# Mutating a minibinder against the IS5376 putative ATP-binding protein

The target is the insertion sequence IS5376 putative ATP-binding protein from Bacillales.

Target sequence: MKERIHEYCHRLHLPVMAERWSAMAEYASTHNISYSEFLFRLLEAEIVEKQARSIQTLIKLSKLPYRKTIDTFDFTAQPSVDERRIRELLTLSFIDRKENILFLGPPGIGKTHLAISIGMEAIARGYKTYFITAHDLVNQLRRADQEGKLEKKLRVFVKPTVLIIDEMGYLKLDPNSAHYLFQVIARRYEHAPIILTSNKSFGEWGEIVGDSVLATAMLDRLLHHSIIFNLKGESYRLREKRLQEEKQKDQ

Starting binder sequence: MKYTSYEVFRFLYIEMQKLDKKDKEELAKNRLKFLDDIVDFLSKNKSIKLTAKEIENLYKDFLKKHKNISKTVKKVFDKMVKYFDR

Computed backbone of the complex, before any changes:
């Protein structure tokens, strides 16, 4: 019987139950746990582990560069950020409404932290999420096109429920390749949200893209269904340095 | 009546399509710069929409900052102000 239970658990993809059923049966016998409670504890342990493994798989596939949550974001350091509006995003209602999210502002102000935090919340709820920089997105599509594999590669950026495009404007895009970014934006338009971070104002996008008309067409689609955060203020690193200097001065 | 930043941006996009290549490129640049002014205004006022008067005032401030805008592009912005002032 013991060998059959182990075998059947593996055939049914219940590895936690296979590992723990015997020890739980001994515990139940010594603690007078009902048959229903015994079954419930085994099933609950299995479900929790399957959910954790599913989330770990989604995190791995997402290509997130690090794992930050909203709990580690200091809203007092960023008063231009409306905490209530950010927590509204964490309900993920923007996914159903197919609304893009744009975080604009100087480098080091927390734009990427906020974008990653929303991506982590989406993953925790089972949504496929993908992270890439704008420069890397364009380069990967250009290379795929050169190999005759453009459509296959486009699906990588179109298929995720949430696409995070980071660092728009950090590097100028090759003007001959900027249309690849537009193709992703156009295919996701009204189908699935983009979370985008940029250190450049919209007026600067013509130079980043190398074509003001193309930049305008991109933004026409990005902005149609969008939530925009224009972040201002002191970078975290500069804030920490200033606070250290103030403590020394007060002494 | 209140308007989204996208409605203003879209109006200028439609008018841009009616222009020749040179004027189209100039309007495209100024349309993007004007969008920056709109986004800054909405952020400062913790608002998501603009009144017709606010659009007009933003345009007046925009002209003070950008003195080298052609007559053709100015006519498009004048048309924008008239369009949203209904």
């Amino acid at each position: 019987m013991k060998e059959r239970i182990h075998e059947y658990c593996h055939r049914l993809h219940l590895p936690v139950m296979a590992e723990r059923w015997s020890a739980m049966a001994e515990y139940a016998s010594t603690h007078n746990i009902s048959y229903s409670e015994f079954l419930f504890r085994l099933l609950e342990a299995e479900i929790v582990e399957k959910q954790a493994r599913s989330i770990q798989t989604l995190i791995k596939l997402s290509k997130l560069p690090y794992r930050k949550t909203i709990d580690t974001f200091d809203f007092t350091a960023q008063p231009s950020v409306d905490e209530r509006r950010i927590r509204e995003l964490l309900t993920l209602s923007f996914i159903d409404r197919k609304e893009n999210i744009l975080f604009l502002g100087p480098p080091g102000i927390g734009k990427t932290h906020l974008a990653i935090s929303i991506g982590m919340e989406a993953i925790a709820r089972g949504y496929k999420t993908y992270f890439i920089t704008a420069h890397d997105l364009v380069n990967q599509l250009r290379r795929a096109d050169q190999e005759g594999k453009l459509e296959k590669k486009l699906r990588v950026f179109v298929k995720p429920t949430v696409l995070i495009i980071d660092e728009m404007g950090y590097l100028k895009l090759d003007p001959n390749s900027a249309h690849y970014l537009f193709q992703v934006i156009a295919r996701r338009y009204e189908h699935a949200p983009i979370i985008l971070t940029s250190n450049k104002s919209f007026g600067e996008w013509g130079e980043i893209v190398g074509d003001s008309v193309l930049a305008t067409a991109m933004l026409d689609r990005l902005l149609h269904h969008s939530i925009i955060f224009n972040l201002k203020g002191e970078s975290y690193r500069l804030r920490e340095k200033r606070l250290q200097e103030e403590k020394q001065k007060d002494q | 009546m209140k308007y989204t930043s996208y409605e203003v941006f879209r109006f200028l996009y439609i008018e841009m399509q009616k222009l020749d290549k040179k004027d189209k490129e100039e309007l495209a640049k100024n349309r993007l710069k004007f969008l920056d002014d709109i986004v800054d205004f909405l952020s400062k006022n913790k608002s998501i929409k603009l009144t017709a008067k606010e659009i007009e005032n933003l345009y007046k401030d925009f002209l003070k900052k950008h003195k080298n805008i052609s007559k053709t592009v100015k006519k498009v912005f004048d048309k924008m102000v008239k369009y949203f002032d209904r």

All structures and binding outcomes here are computed predictions, and none has been measured in an experiment.

## 1. p.Phe9Tyr

Phe9, on the binder's first helix, rests against target Leu219, Asp220 and Leu223. Introduced into the starting design, p.Phe9Tyr produces no net change in predicted binding. Tyrosine keeps those contacts and adds a hydrogen bond to the backbone of target Thr216. The bond may only repay the cost of taking the hydroxyl out of water. The starting design is retained.

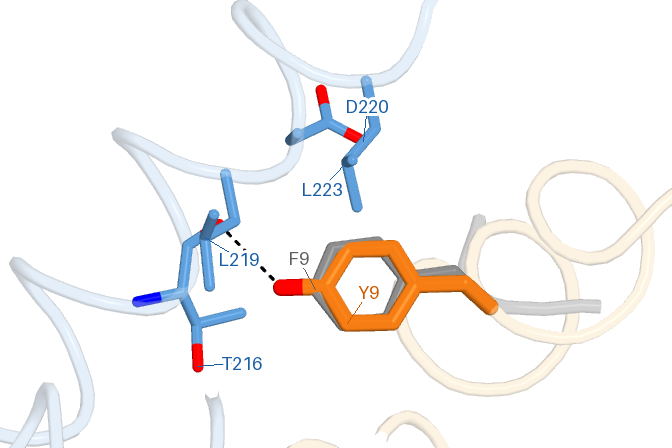
The p.Phe9Tyr mutation beside target Thr216, Leu219, Asp220 and Leu223, with the old side chain gray, the new one orange and target residues blue. Dashes in these pictures mark polar contacts in a single prediction; some don't hold up in repeat predictions, and the text doesn't count them.

## 2. p.Phe9Leu

This variant replaces the same ring, which covers target Leu219, Asp220 and Leu223, with a smaller aliphatic group. In the presence of p.Phe9Leu, modelled binding appears unaffected. Leucine merely grazes target Leu223, suggesting that the ring's packing is dispensable here. Phe9 stays.

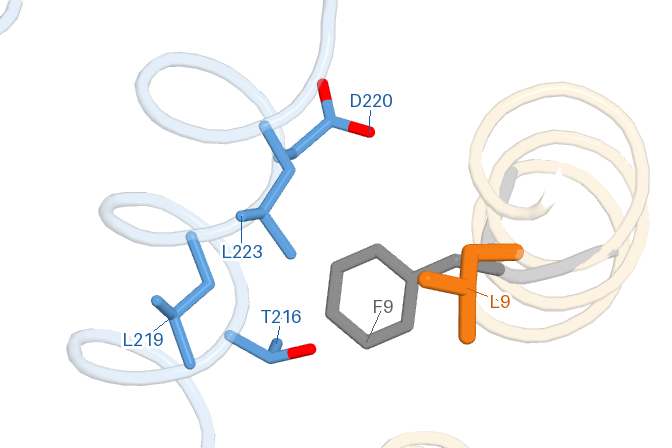
The p.Phe9Leu mutation with target Thr216, Leu219, Asp220 and Leu223.

## 3. p.Ala28His

Ala28, on the binder's second helix, touches target Ser212. Introduce p.Ala28His and what you get is no real shift in predicted binding. Histidine reaches target Val213 and Thr216, hydrogen bonding to the latter, while binder Glu25 bonds to target Ser212 and binder Ser43 meets target Asn230. However, binder Phe9 loses target Asp220 and binder Met16 loses target Thr216. Gains and losses plausibly cancel, and Ala28 stays.

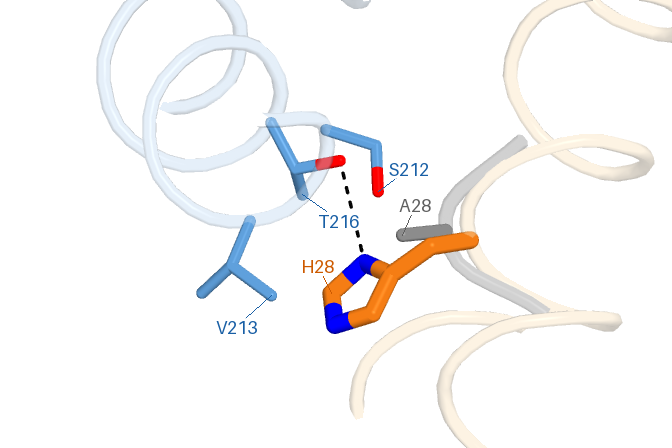
The p.Ala28His mutation with target Ser212, Val213 and Thr216.

## 4. p.Val39Glu and p.Asp40Gln

Further along the second helix, binder Val39 sits against target Phe202, Ile228 and Asn230, and binder Asp40 forms a salt bridge with target Lys232. In silico, the affinity of the variant with p.Val39Glu and p.Asp40Gln is on par with the best design so far. Glu39 keeps only target Ile228, and neutral Gln40 just brushes target Lys232. This end of the interface seems tolerant, but neither mutation is kept.

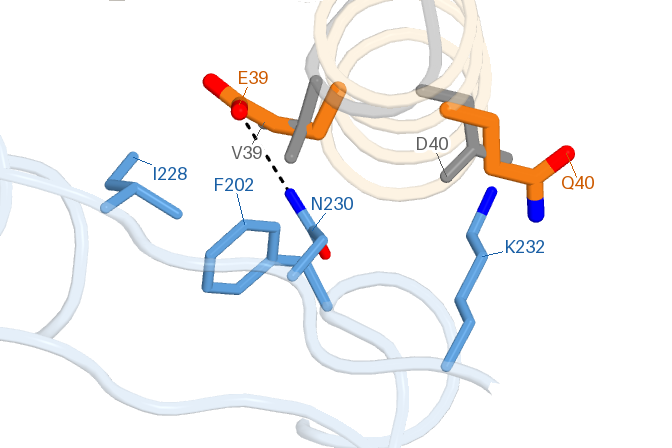
The p.Val39Glu and p.Asp40Gln mutations with target Phe202, Ile228, Asn230 and Lys232.

## 5. p.Tyr13His and p.Asp36Glu

Binder Tyr13, on the first helix, leans on target Thr216. Binder Asp36, on the second, nestles against target Ser201 and Phe202, hydrogen bonding to Ser201 and the backbone of Phe202 and Gly203. Introduced together, p.Tyr13His and p.Asp36Glu produce a loss in predicted binding, and the variant has no reliable placement on the target. Aspartate suits the backbone amides at the start of a helix, and the longer glutamate may overshoot them, although His13 could equally be responsible. Both are discarded.

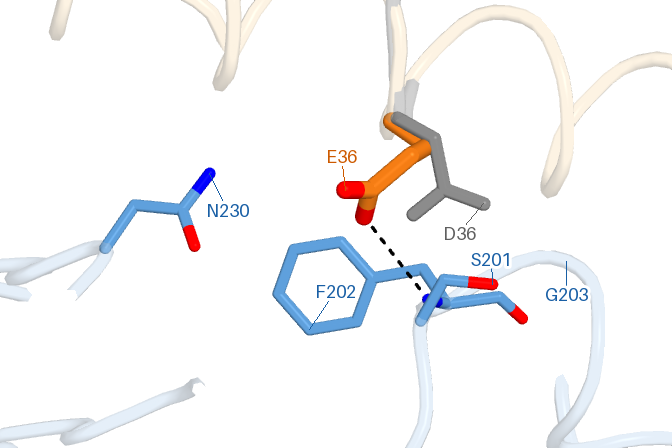
The p.Asp36Glu mutation with target Ser201, Phe202, Gly203 and Asn230.

## 6. p.Glu25Asp and p.Ile48Glu

Binder Glu25, on the second helix, skims target Val213, while binder Ile48 lies in a loop without lasting target contact. In the presence of p.Glu25Asp and p.Ile48Glu, modelled binding appears enhanced. Asp25 remains marginal, but Glu48 forms a salt bridge with target Arg85. That charge pairing is a possible explanation, though neither mutation is tested alone. This variant becomes the best design so far.

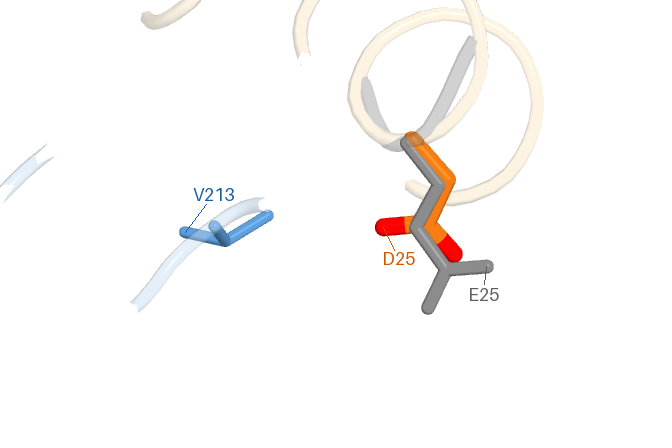
The p.Glu25Asp mutation with target Val213.

## 7. p.Lys44Ser

Binder Lys44, on the second helix, has no persistent partner on the target. Introduce p.Lys44Ser and what you get is a decline in predicted binding, with no dependable bound arrangement. Direct contacts do not explain this. Serine favors helices less than lysine does, so the binder's own structure may suffer. Lys44 stays.

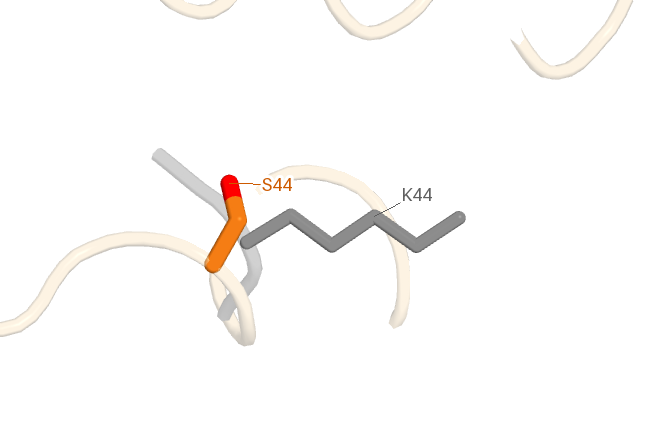
The p.Lys44Ser mutation, with no target residue close enough to draw.

## 8. p.Leu35Ala

Leu35, on the binder's second helix, presses against target Phe202. In silico, the p.Leu35Ala variant's affinity improves greatly over the best design so far. Alanine still touches Phe202. Binder Tyr13 now reaches target Ala217, binder Ala28 meets target Thr216, and binder Arg31 gains a hydrogen bond to that threonine's backbone. Removing bulk probably lets the helices settle more snugly onto the target. The bridge from binder Glu48 to target Arg85 disappears, so it is evidently not essential. Ala35 is carried forward.

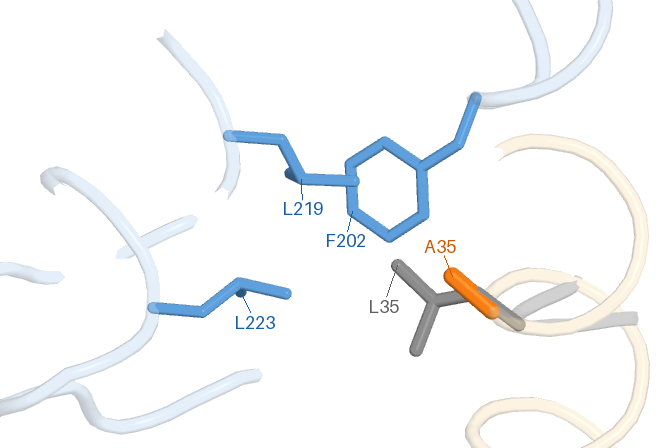
The p.Leu35Ala mutation with target Phe202, Leu219 and Leu223.

## 9. p.Tyr6Gly, p.Phe9Tyr and p.Lys67Pro

On the first helix, binder Tyr6 hydrogen bonds to target Asp220 and lies against it and His224, while binder Phe9 now touches target Leu223. Binder Lys67 is in a loop with no stable target contact. Introduced into the best design so far, p.Tyr6Gly, p.Phe9Tyr and p.Lys67Pro produce a large loss in predicted binding, leaving the binder's placement uncertain. Gly6 is the leading suspect, since it removes both ring and hydroxyl and can loosen a helix, but it is not isolated. None is kept.

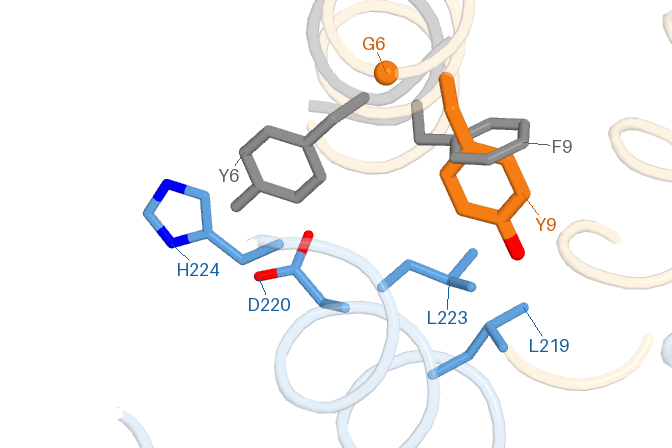
The p.Phe9Tyr and p.Tyr6Gly mutations, laid onto the earlier design's pose, with target Leu219, Asp220, Leu223 and His224.

## 10. p.Ala35Phe

Binder Ala35 meets target Phe202 with just a methyl group. In the presence of p.Ala35Phe, modelled binding appears sharply diminished. The new ring touches target Phe202, Leu223 and Ile228, but binder Tyr13 loses target Ala217, and binder Ala28 loses target Val213 and Thr216. Although its chemistry matches this hydrophobic patch, the ring probably acts as a wedge, gaining local contact at the expense of the wider fit. Ala35 stays.

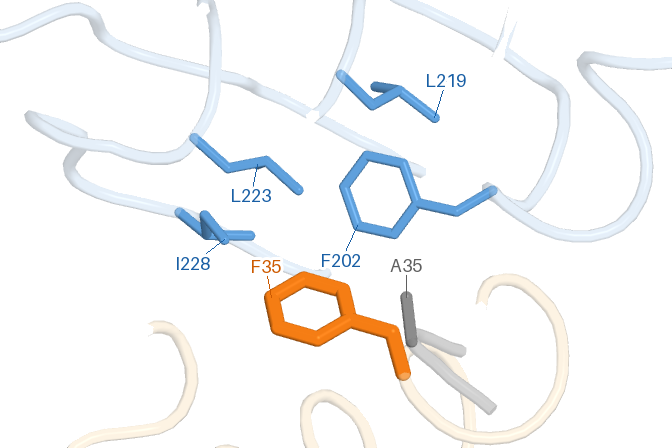
The p.Ala35Phe mutation with target Phe202, Leu219, Leu223 and Ile228.

## 11. p.Asp25Glu, p.Ala35Asn and p.Asp40Asn

Binder Asp25 grazes target Ser212 and Val213, Ala35 touches target Phe202, and Asp40 hydrogen bonds to target Asn230 while pairing with Lys232. Introduce p.Asp25Glu, p.Ala35Asn and p.Asp40Asn and what you get is a steep decline in predicted binding. Glu25 stays peripheral, and Asn35 still meets target Phe202. Asn40 loses the salt bridge and scarcely reaches target Asn230, from which binder Val39 also separates. A larger, polar residue at 35 may fit poorly, though the lost charge at 40 could contribute. The variant is dropped.

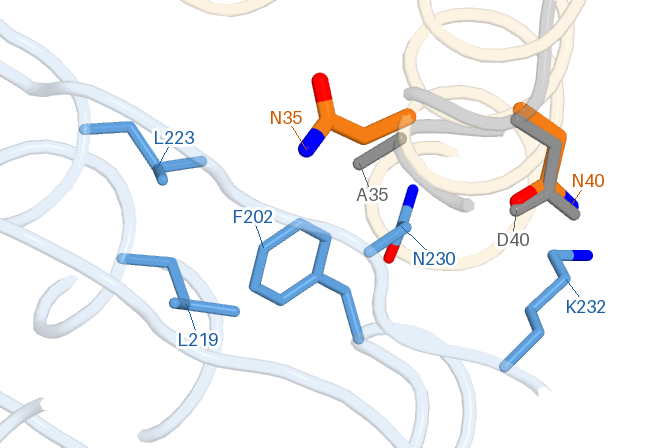
The p.Ala35Asn and p.Asp40Asn mutations with target Phe202, Leu219, Leu223, Asn230 and Lys232.

## 12. p.Leu19Asp

Binder Leu19 lies in the loop between the first two helices, without sustained target contact. In silico, the p.Leu19Asp variant's affinity falls far below that of the best design so far. Asp19 has no partner either, yet the interface rearranges. Binder Tyr6 loses its packing against target Asp220, Arg10 loses its salt bridge to that residue, and Tyr13 lifts off target Thr216.

New contacts do not compensate: binder Tyr6 bonds to the backbone of target His224, binder Tyr13 bonds to target Asp220, and binder Leu32 touches target Ser212. The leucine may hold the binder's helices in position, a job that a charged side chain would do poorly. Leu19 stays.

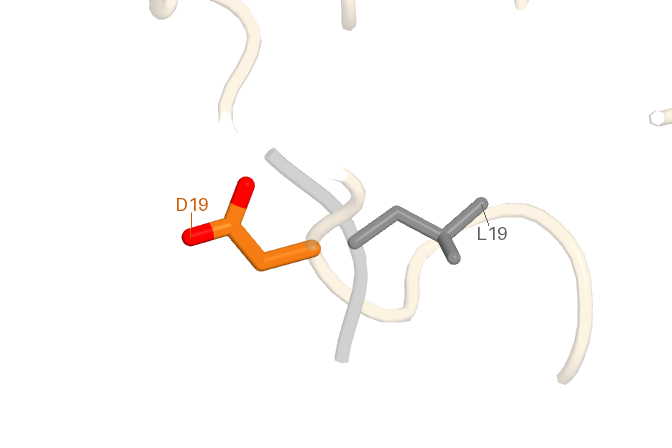
The p.Leu19Asp mutation, with the old binder laid onto the new pose and no target residue close enough to draw.

## 13. p.Phe9Tyr and p.Ile69Leu

Binder Phe9 rests on target Leu223, and binder Ile69 occupies a loop with no regular target contact. Introduced into the best design so far, p.Phe9Tyr and p.Ile69Leu produce no net change in predicted binding. Tyr9 touches the same leucine, and Leu69 finds no partner. Both mutations are conservative, which fits the outcome, and neither is kept.

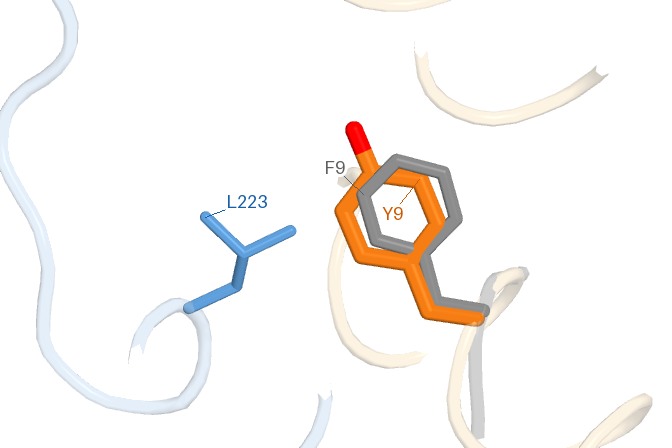
The p.Phe9Tyr mutation with target Leu223.

## 14. p.Ala35Lys

This variant puts a long, charged side chain where binder Ala35 touches target Phe202. In the presence of p.Ala35Lys, modelled binding appears greatly diminished, and no trustworthy complex emerges. Lysine probably brings both excess bulk and an unpaired charge to a tight hydrophobic site. Ala35 stays.

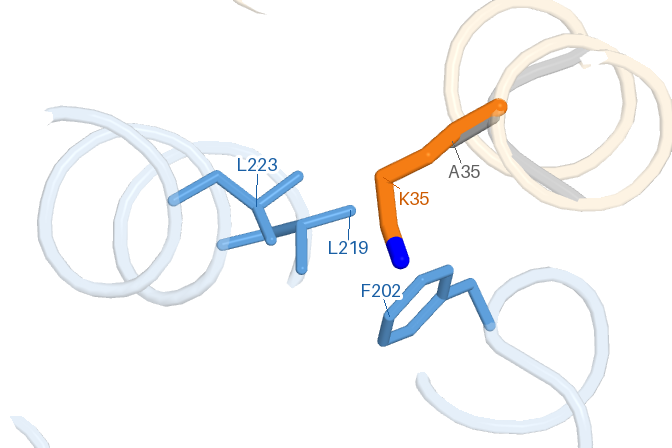
The p.Ala35Lys mutation, laid onto the earlier design's pose, with target Phe202, Leu219 and Leu223.

## 15. p.Met16Thr, p.Ala35Val and p.Asp36Ile

Binder Met16, on the first helix, touches target Thr216. Binder Ala35 meets target Phe202, and binder Asp36 hydrogen bonds to target Ser201 and the backbone of Phe202 and Gly203. Introduce p.Met16Thr, p.Ala35Val and p.Asp36Ile and what you get is a major decline in predicted binding, with the docking left unresolved. Isoleucine cannot make aspartate's hydrogen bonds, valine adds bulk at 35, and all the new residues are beta-branched, which helices tend to disfavor. These possible causes cannot be separated, and the variant is discarded.

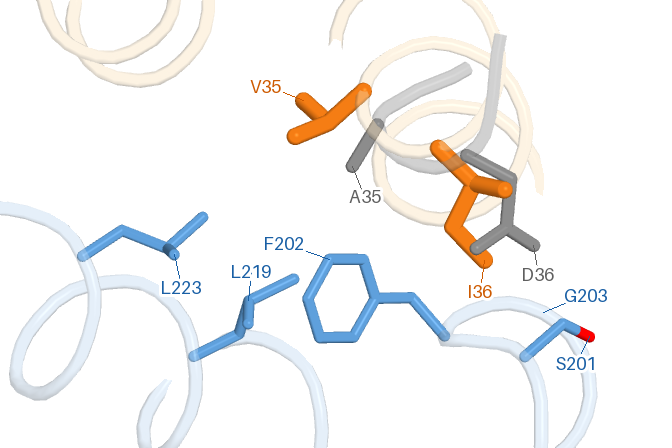
The p.Asp36Ile and p.Ala35Val mutations, laid onto the earlier design's pose, with target Ser201, Phe202, Gly203, Leu219 and Leu223.

## 16. p.Phe9Tyr, p.Arg31Leu and p.Lys67Pro

Binder Phe9 touches target Leu223, and binder Lys67 has no lasting target contact. Binder Arg31, on the second helix, hydrogen bonds to the side chain and backbone of target Thr216 and forms a salt bridge with Asp220. In silico, the affinity of the variant with p.Phe9Tyr, p.Arg31Leu and p.Lys67Pro improves over the best design so far.

Leu31 lies against target Thr216, while Tyr9 bonds to that residue's backbone and covers target Leu219, Asp220 and Leu223. Pro67 has no target partner. Binder Tyr13 gains a hydrogen bond to target Arg221, binder Leu32 trades target Leu219 for Ser212, and binder Ala28 and Ala35 lose target Thr216 and Phe202, respectively. Replacing arginine may make room for tyrosine to take over the backbone bond, but no single mutation can be credited. All three are carried forward.

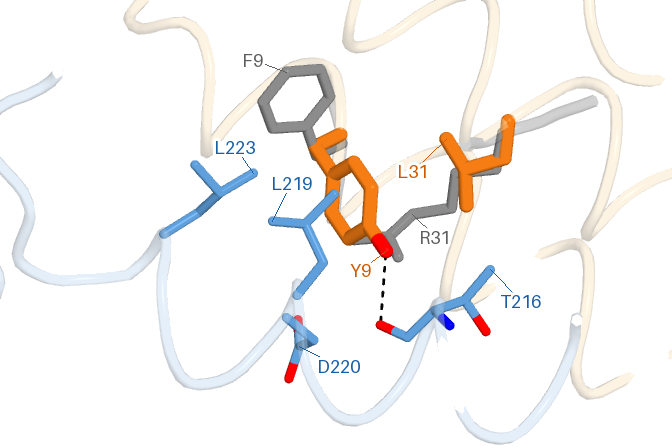
The p.Phe9Tyr and p.Arg31Leu mutations with target Thr216, Leu219, Asp220 and Leu223.

## 17. p.Tyr13His, p.Ala28Val and p.Lys33Arg

Binder Tyr13 spans target Thr216, Ala217 and Asp220 and hydrogen bonds to Arg221. On the second helix, binder Ala28 touches target Ser212 and Val213, and binder Lys33 skims target Gly203. Introduced into the best design so far, p.Tyr13His, p.Ala28Val and p.Lys33Arg produce a loss in predicted binding.

His13 loses target Ala217 and Arg221, Val28 adds target Thr216, and Arg33 remains marginal. Binder Ala35 and Glu48 regain target Phe202 and Arg85, but binder Met16, Lys24 and Leu32 lose target Thr216, Val213 and Ser212, respectively. The shorter ring at 13 or the extra bulk at 28 may disturb the fit. None is kept.

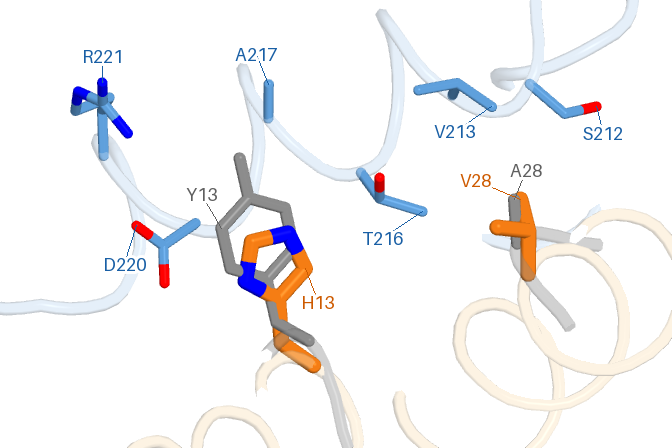
The p.Tyr13His and p.Ala28Val mutations with target Ser212, Val213, Thr216, Ala217, Asp220 and Arg221.

## What the predictions favor

The best design overall is variant 16, carrying p.Phe9Tyr, p.Glu25Asp, p.Arg31Leu, p.Leu35Ala, p.Ile48Glu and p.Lys67Pro. Its interface is modelled with confidence, and its predicted binding is far better than that of the starting design.

Final binder sequence: MKYTSYEVYRFLYIEMQKLDKKDKDELAKNLLKFADDIVDFLSKNKSEKLTAKEIENLYKDFLKKHPNISKTVKKVFDKMVKYFDR

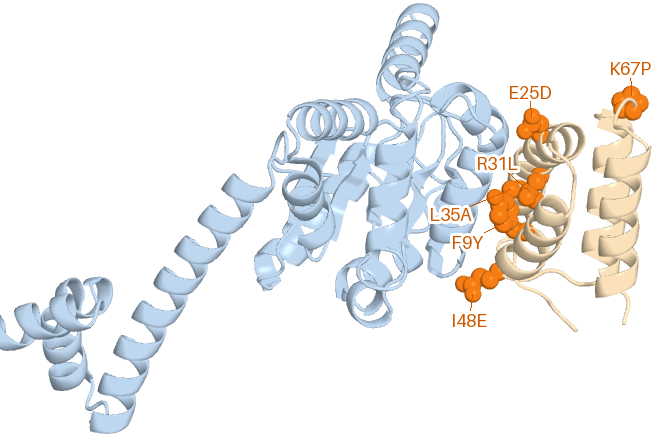
The whole final complex, with the target pale blue, the binder pale orange and the side chains that differ from the start as orange spheres.

The predictions favor two binder helices fitted closely against the target's helical stretch from Ser212 to His224. Around target Asp220, the binder presents tyrosines at 6, 9 and 13, which combine packing with hydrogen bonds, and Arg10 for a salt bridge. Position 9 also tolerates phenylalanine or leucine, whereas every variant that replaces Tyr6 or Tyr13 fares worse, always alongside other mutations. Binder Met16, Ala28, Leu31 and Leu32 supply nonpolar cover around target Ser212 and Thr216.

The clearest preference is for a small side chain at binder position 35, near target Phe202, where alanine outperforms leucine, phenylalanine and lysine. Next door, the predictions favor keeping Asp36 against target Ser201, Phe202 and Gly203, though it is never changed alone. Binder Val39, Asp40 and Ser43 extend the interface to target Ile228, Asn230 and Lys232, with some apparent tolerance at 39 and 40.

The changes to avoid are bulk or charge at binder position 35, aspartate in place of Leu19 and serine in place of Lys44. The last two show that a residue can matter to predicted binding without any steady contact with the target.